Interviewer: A lone phenylalanine sits among the aliphatic and charged side chains of this site on our target, the PqqA binding protein from Acetobacteraceae.

The target sequence is: MTPLTEQDSPGFTRGYRLQHDKVRDQWLIQAPERALIADPIAAIVLQLLDGKRSVASIIDELCSRFDAPRETIAHDVMALLSGLIEKRVLRL

The starting minibinder, 67 residues long, is: GMSPEQKYLFYKFLYFLQKNILRIIEEDEEESEEKEKKKKYALKRIKEAKFLYKKYKKLYLKEKEQQ

Designer: Every structure and outcome we discuss is computed, with the predicted interface as the basis for judgment, and none is measured. Each variant is made from the best design so far, the incumbent, and compared with it. Mutations are always in the binder, and the residues they contact are the target's.

Interviewer: Take Leu9Phe, Phe13Ser and Arg45Met. Leu9 grazes the target's Phe66, Phe13 lies against Ile41, Ile44, Val45, Leu62 and Phe66, and Arg45 touches His75 and pairs with Asp76. Better binder, worse binder, or equivalent?

Designer: A far worse binder, by prediction, with no reliable placement on the target. Serine probably leaves a hydrophobic patch uncovered, and methionine cannot form a salt bridge, but the mutations' effects cannot be separated.

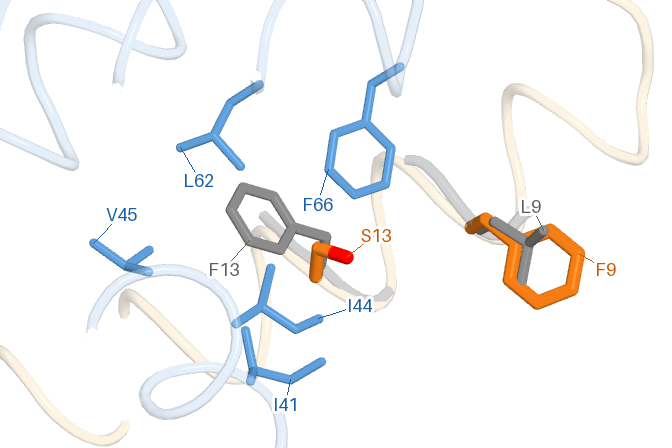
Phe13Ser and Leu9Phe laid onto the incumbent's pose, with old side chains gray, new ones orange, and target residues including Ile41, Val45 and Phe66 blue. Dashes in these pictures mark polar contacts in a single prediction; the text follows the consensus of the predictions, so the two can differ.

Interviewer: Phe10 rests on the target's Phe66, Ala68 and Ile73, Phe16 on Ile41, and Arg45 meets His75 and Asp76. Does combining Phe10Ala, Phe16Glu and Arg45Pro do anything to binding?

Designer: Yes, it greatly weakens predicted binding, and no convincing complex emerges. Lost aromatic surface, the missing salt bridge and a proline within the second helix could each contribute.

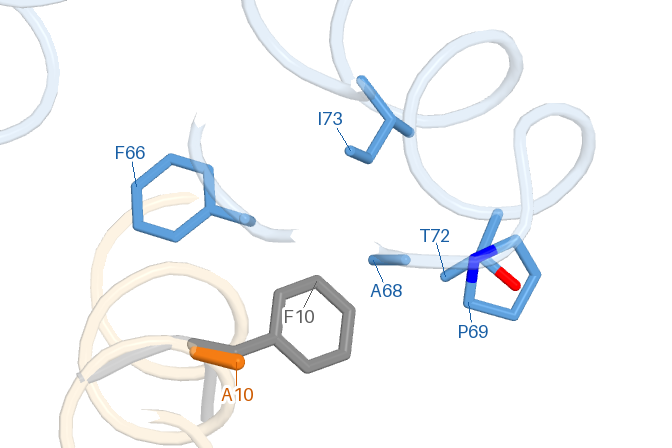
Phe10Ala laid onto the incumbent's pose beside target Phe66, Ala68 and Ile73.

Interviewer: Asn20, in the first helix, touches the target's Asp39 and hydrogen bonds to it. Assess whether Asn20Leu damages binding.

Designer: It doesn't; predicted binding improves greatly, and this becomes the incumbent. Leucine gives up the hydrogen bond and settles against the target's Leu36, Ala38, Ala42 and Leu80. Burying that nonpolar surface probably pays more than a hydrogen bond for which water competes.

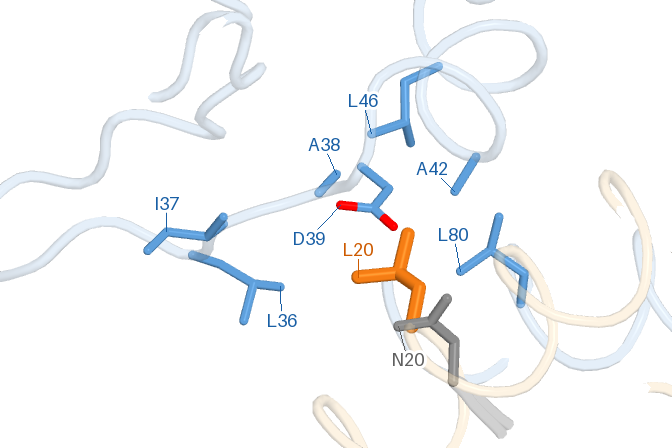
Asn20Leu among target Leu36, Ala38, Asp39, Ala42 and Leu80.

Interviewer: Arg45 reaches from the second helix to the target's His75 and Asp76. Is Arg45Ile, alone, an improvement over the incumbent?

Designer: No, it's a large predicted step backward, leaving the binder's placement uncertain. Isoleucine has neither the reach nor the charge to pair with Asp76. That loss may also contribute to the earlier failures with methionine and proline here.

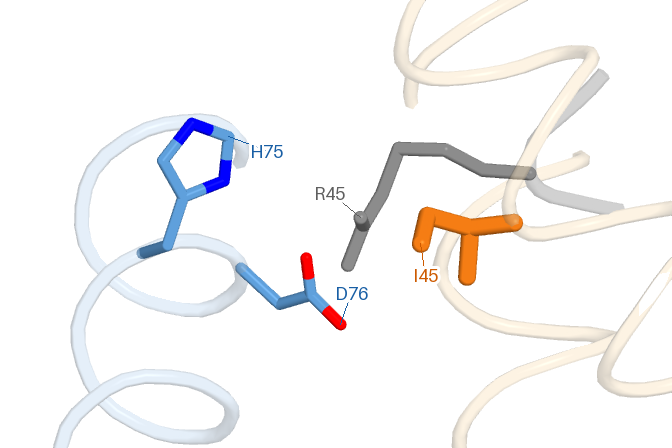
Arg45Ile beside target His75 and Asp76.

Interviewer: Phe16 now touches the target's Asp39 and Ile41, Gln18 hydrogen bonds to Asp76, and Glu27 forms a salt bridge with Arg34. Evaluate Phe16Gln, Gln18Asn and Glu27Met together.

Designer: A better binder in the predictions, so all three join Leu20 in the incumbent. Gln16 hydrogen bonds to the backbone of the target's Ile41 and Ala42, Asn18 keeps the bond to Asp76, and Met27 lies along Arg34 and Lys87. Glutamine may help by satisfying exposed backbone groups at the start of a target helix, though no mutation can take the credit alone.

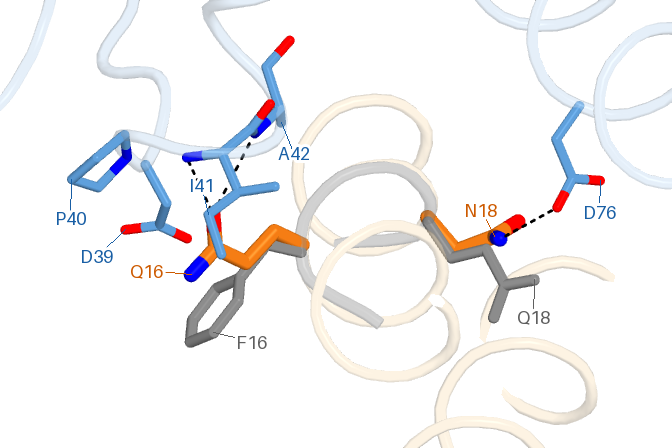
Phe16Gln and Gln18Asn with target Asp39, Ile41, Ala42 and Asp76.

Interviewer: Lys12, in the first helix, leans on the target's Ile41. Does Lys12Gln do anything to binding at all?

Designer: Not really, it's predicted to be neutral, and the incumbent stays. Glutamine touches Ile41 too, suggesting that this contact uses the side chain's carbons and has little need of its charge.

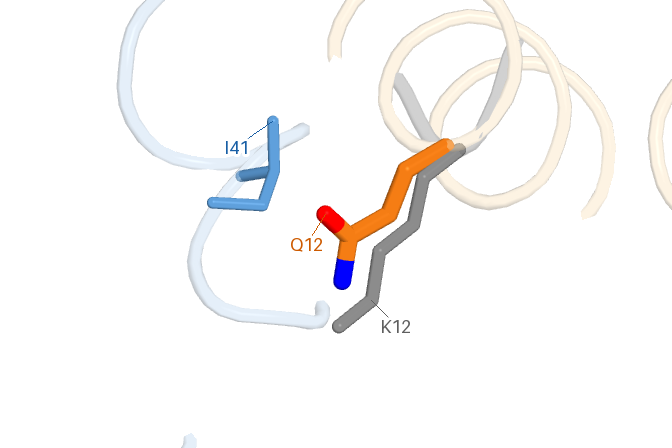
Lys12Gln next to target Ile41.

Interviewer: Asp28, in the binder's loop, forms a salt bridge with the target's Lys87. Assess whether Asp28Glu damages binding.

Designer: It doesn't; modelled binding is stable. Glutamate makes the same salt bridge, and the flexible lysine probably accommodates its extra length. With no clear gain, Asp28 stays.

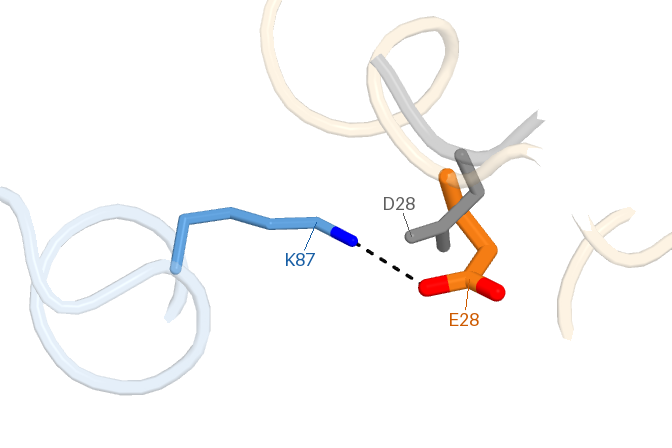
Asp28Glu next to target Lys87.

Interviewer: Phe13 covers the target's hydrophobic patch around Val45, Leu14 touches Thr72, and Leu20 meets Leu36, Ala38 and Leu80. Is the variant with Phe13Arg, Leu14Val and Leu20Glu an improvement?

Designer: No, it's a major step backward in the predictions, with no dependable bound arrangement. Placing charges against nonpolar patches is likely costly, and valine suits helices less than leucine does. Their individual shares are unknown.

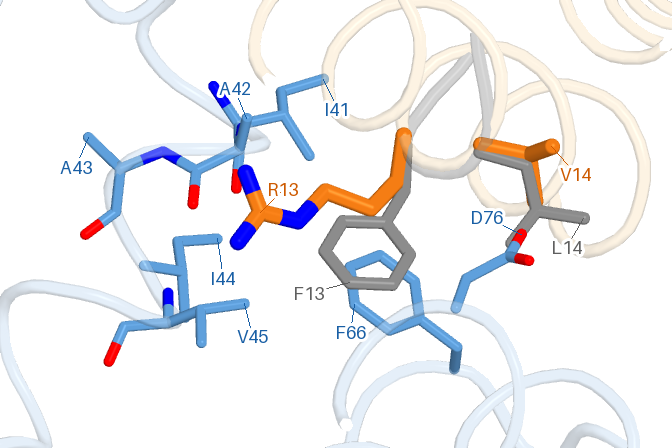
Phe13Arg and Leu14Val laid onto the incumbent's pose near target Ile41, Val45, Phe66 and Asp76.

Interviewer: Leu17 sits against the target's Asp76 and Val77, Met27 against Arg34 and Lys87, and the binder's Tyr41 hydrogen bonds to His75. Evaluate Leu17His, Met27Val and Tyr41Asn.

Designer: A much worse binder as modelled, and its position on the target is unresolved. Histidine brings polarity into the middle of the interface, while valine and asparagine may fall short of their partners. Any of these could be responsible.

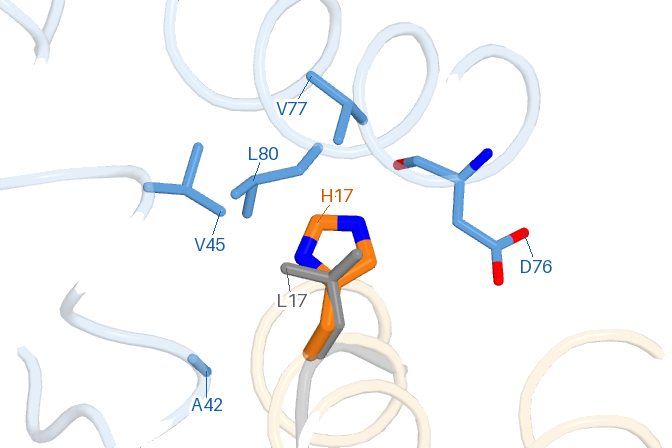
Leu17His laid onto the incumbent's pose among target Val45, Asp76, Val77 and Leu80.

Interviewer: Leu14 contacts the target's Thr72, Ile21 contacts Ala79 and Leu80, and Asp28 pairs with Lys87. Do Leu14Phe, Ile21Leu and Asp28Gln together affect binding?

Designer: Yes, they sharply weaken it in the predictions, which yield no trustworthy complex. A bulkier ring or altered branching may spoil the fit against the target helix, and glutamine removes a charge pair. The cause isn't isolated.

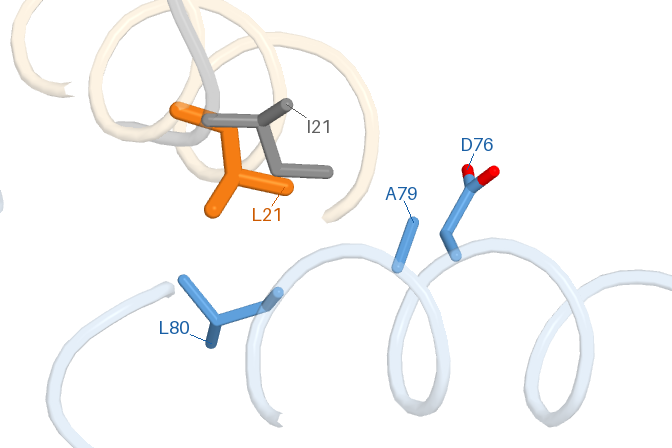
Ile21Leu laid onto the incumbent's pose beside target Asp76, Ala79 and Leu80.

Interviewer: Phe13 nestles among the target's Ile41, Ala42, Val45, Leu62 and Phe66. Assess whether Phe13Tyr damages binding.

Designer: It does; predicted binding suffers badly. Tyrosine keeps Ile41, Val45 and Phe66 and reaches Ile73, but loses Ala42 and Leu62. The likely trouble is its hydroxyl, which needs room and a hydrogen bond partner in a nonpolar pocket.

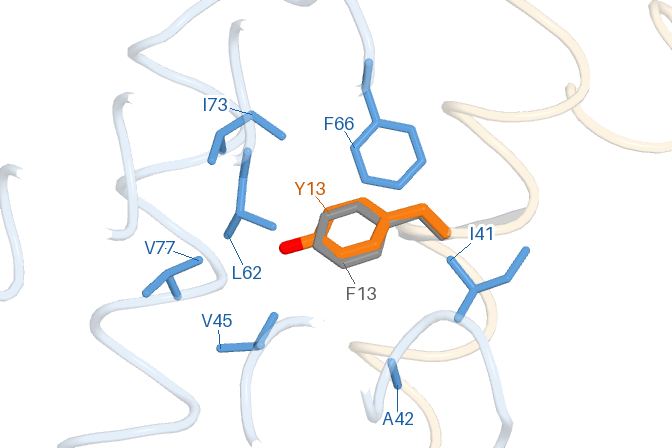
Phe13Tyr among target Ile41, Val45, Leu62, Phe66 and Ile73.

Interviewer: Starting again from Phe13 in that pocket, is the Phe13His variant an improvement over the incumbent?

Designer: No, it's a predicted step backward, though smaller than tyrosine's. Histidine touches only the target's Pro40 and Ile41, giving up Val45, Leu62 and Phe66. Its more polar ring seems poorly suited to burial there.

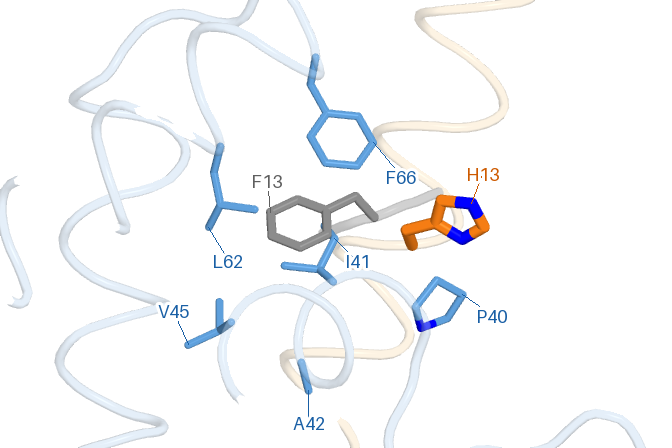
Phe13His with target Pro40, Ile41, Val45, Leu62 and Phe66.

Interviewer: Phe10 spreads across the target's Phe66, Ala68, Pro69, Thr72 and Ile73. Evaluate Phe10Leu: better, worse, or equivalent?

Designer: Equivalent by prediction, so Phe10 stays. Leucine retains only Ala68, but the binder's Phe13 picks up the target's Ile73, and its Gln6 picks up Asp67. Those adjustments may compensate, so a broad footprint need not make a residue irreplaceable.

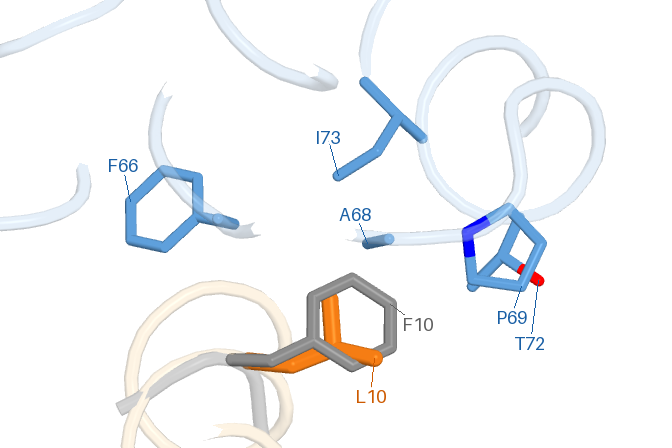
Phe10Leu beside target Phe66, Ala68, Pro69, Thr72 and Ile73.

Interviewer: Gln6 just brushes the target's Asp67, Lys12 touches Ile41, and Phe13 fills its pocket. Do Gln6Lys, Lys12Arg and Phe13Met do anything to binding?

Designer: Yes, they weaken modelled binding. Lys6 contacts Asp67, Arg12 adds a salt bridge to Asp39, and Met13 touches Ile41, Phe66 and Ile73 but misses Val45 and Leu62. The binder's Gln16 also loses its hydrogen bonds to the target backbone. These losses plausibly outweigh the new charge pair, though methionine cannot be singled out.

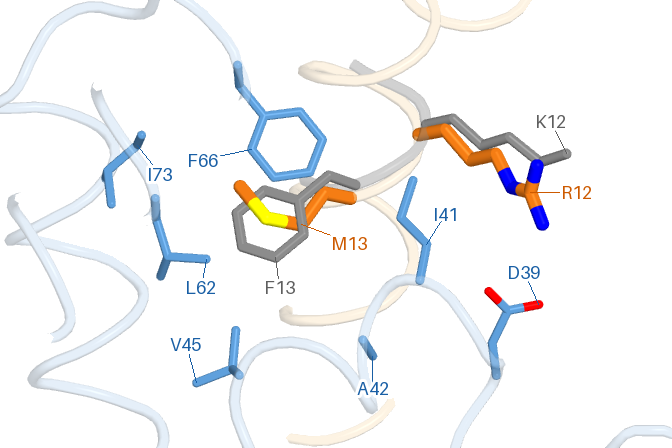
Phe13Met and Lys12Arg with target Asp39, Ile41, Val45, Leu62 and Phe66.

Interviewer: Gln16 bonds to the target backbone at Ile41 and Ala42, Met27 lies on Arg34 and Lys87, and Asp28 pairs with Lys87. Assess whether Gln16Trp, Met27Leu and Asp28Tyr damage binding.

Designer: They do; computed binding suffers heavily. Trp16 touches Asp39 and Ile41 without those hydrogen bonds, Leu27 only skims Arg34 and Leu36, and Tyr28 trades the salt bridge for packing and a backbone hydrogen bond. The binder's Lys19 and Arg23 also lose their salt bridges to the target's Asp39. The combined loss of polar contacts is a plausible cause.

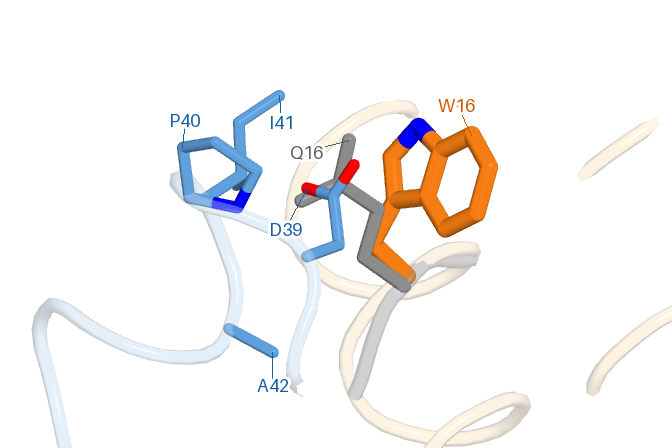
Gln16Trp beside target Asp39, Pro40, Ile41 and Ala42.

Interviewer: Return to Lys12, resting on the target's Ile41. Is the Lys12Met variant an improvement?

Designer: No, it's predicted to be on par, and lysine stays. Methionine keeps the Ile41 contact, while the binder's Phe10 slips off the target's Phe66. As with glutamine, position 12 appears tolerant of losing its charge.

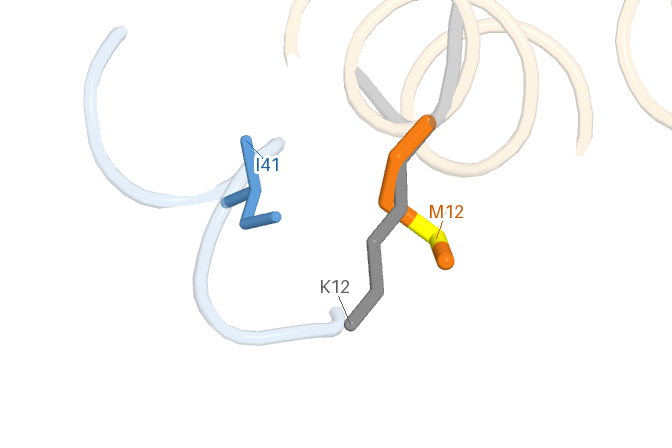
Lys12Met next to target Ile41.

Interviewer: Phe10 covers the target around Phe66 and Ala68, Leu14 touches Thr72, and Leu20 meets Leu36, Ala38 and Leu80. Evaluate Phe10Leu, Leu14Met and Leu20Tyr.

Designer: A far worse binder, as predicted. Leu10 touches Ala68, Thr72 and Ile73, Met14 keeps Thr72, and Tyr20 leaves Leu36 while gaining Asp39 and Ala42. The binder's Phe13 loses Ala42 and Leu62. Since Phe10Leu alone is neutral, I suspect the bulky tyrosine displaces the helix, but Met14 or the combination could matter.

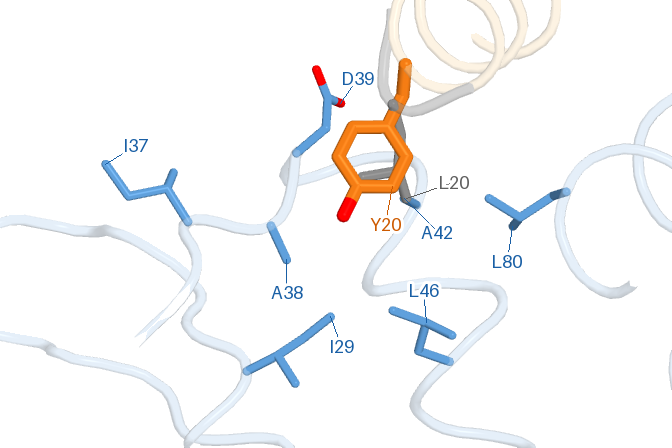
Leu20Tyr among target Ala38, Asp39, Ala42, Leu46 and Leu80.

Interviewer: Phe13 has the target's Ile41, Ala42, Val45, Leu62 and Phe66 around it. Does Phe13Leu do anything to binding at all?

Designer: Not really, it's neutral in the predictions, and Phe13 stays. Leucine touches just Ile41 and Phe66, so contacts alone don't explain why it holds up. It may be that a fully nonpolar side chain matters more here than an aromatic ring.

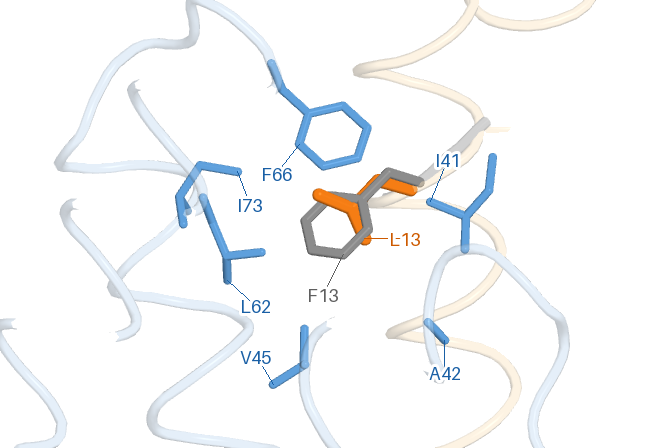
Phe13Leu among target Ile41, Val45, Leu62 and Phe66.

Interviewer: Arg23, in the first helix, hydrogen bonds to the backbone of the target's Ile37 and pairs with Asp39. Assess whether Arg23Ala damages binding.

Designer: It doesn't; predicted binding is stable, and the incumbent stands. Alanine merely grazes the target's Leu36. The binder's Gln16 loses its bonds to the target backbone, while its Leu17 gains contact with Leu80. That packing may compensate, or these polar contacts may be worth less than they look.

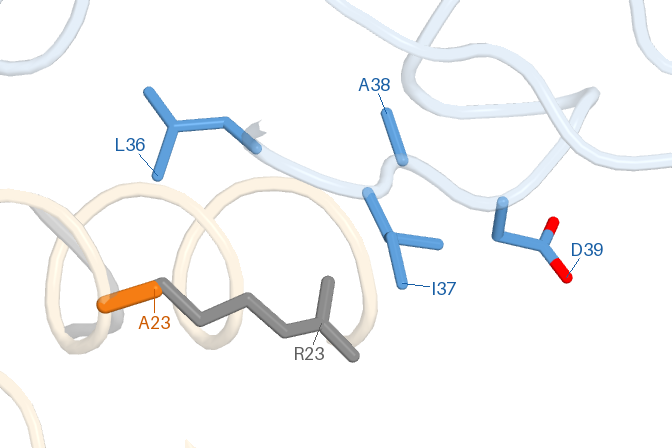
Arg23Ala beside target Leu36, Ile37, Ala38 and Asp39.

Interviewer: Which design comes out best overall?

Designer: The one carrying Asn20Leu, Phe16Gln, Gln18Asn and Glu27Met. It is predicted to bind far better than the starting design, with a confidently modelled interface.

Its sequence is: GMSPEQKYLFYKFLYQLNKLILRIIEMDEEESEEKEKKKKYALKRIKEAKFLYKKYKKLYLKEKEQQ

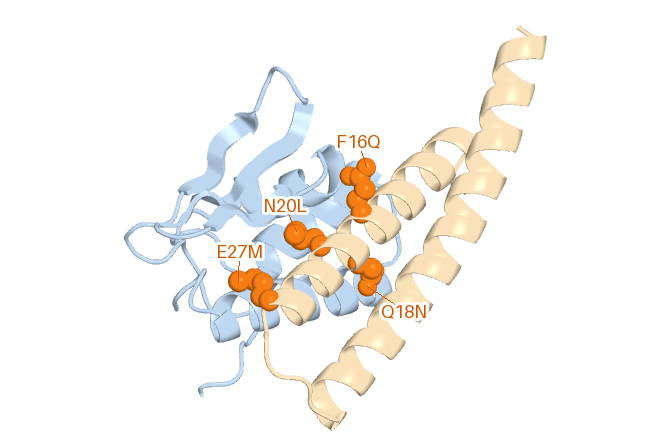
The whole final complex, with the target pale blue, the binder pale orange, and side chains that differ from the start as orange spheres.

Interviewer: What does this target want from a binder?

Designer: The predictions favor a helix with a nonpolar face built from binder positions 10, 13, 14, 17, 20, 21 and 24. The clearest gain is leucine at 20, against the target's Leu36, Ala38 and Leu80. Position 13 favors phenylalanine or leucine beside the target's Ile41 and Phe66, and position 10 accepts either as well. The aliphatic residues at 14, 17 and 21 change only in combinations, and 24 never changes, so their individual needs are less certain.

Around that face, the predictions favor arginine at 45 to pair with the target's Asp76, and, as a set, glutamine at 16, asparagine at 18 and methionine at 27. There is latitude for glutamine or methionine at 12, alanine at 23 and glutamate at 28.

They disfavor tyrosine or histidine at 13 and the loss of Arg45. With less certainty, because other mutations come along, they also disfavor charges on the nonpolar face and large rings at 14, 16 or 20.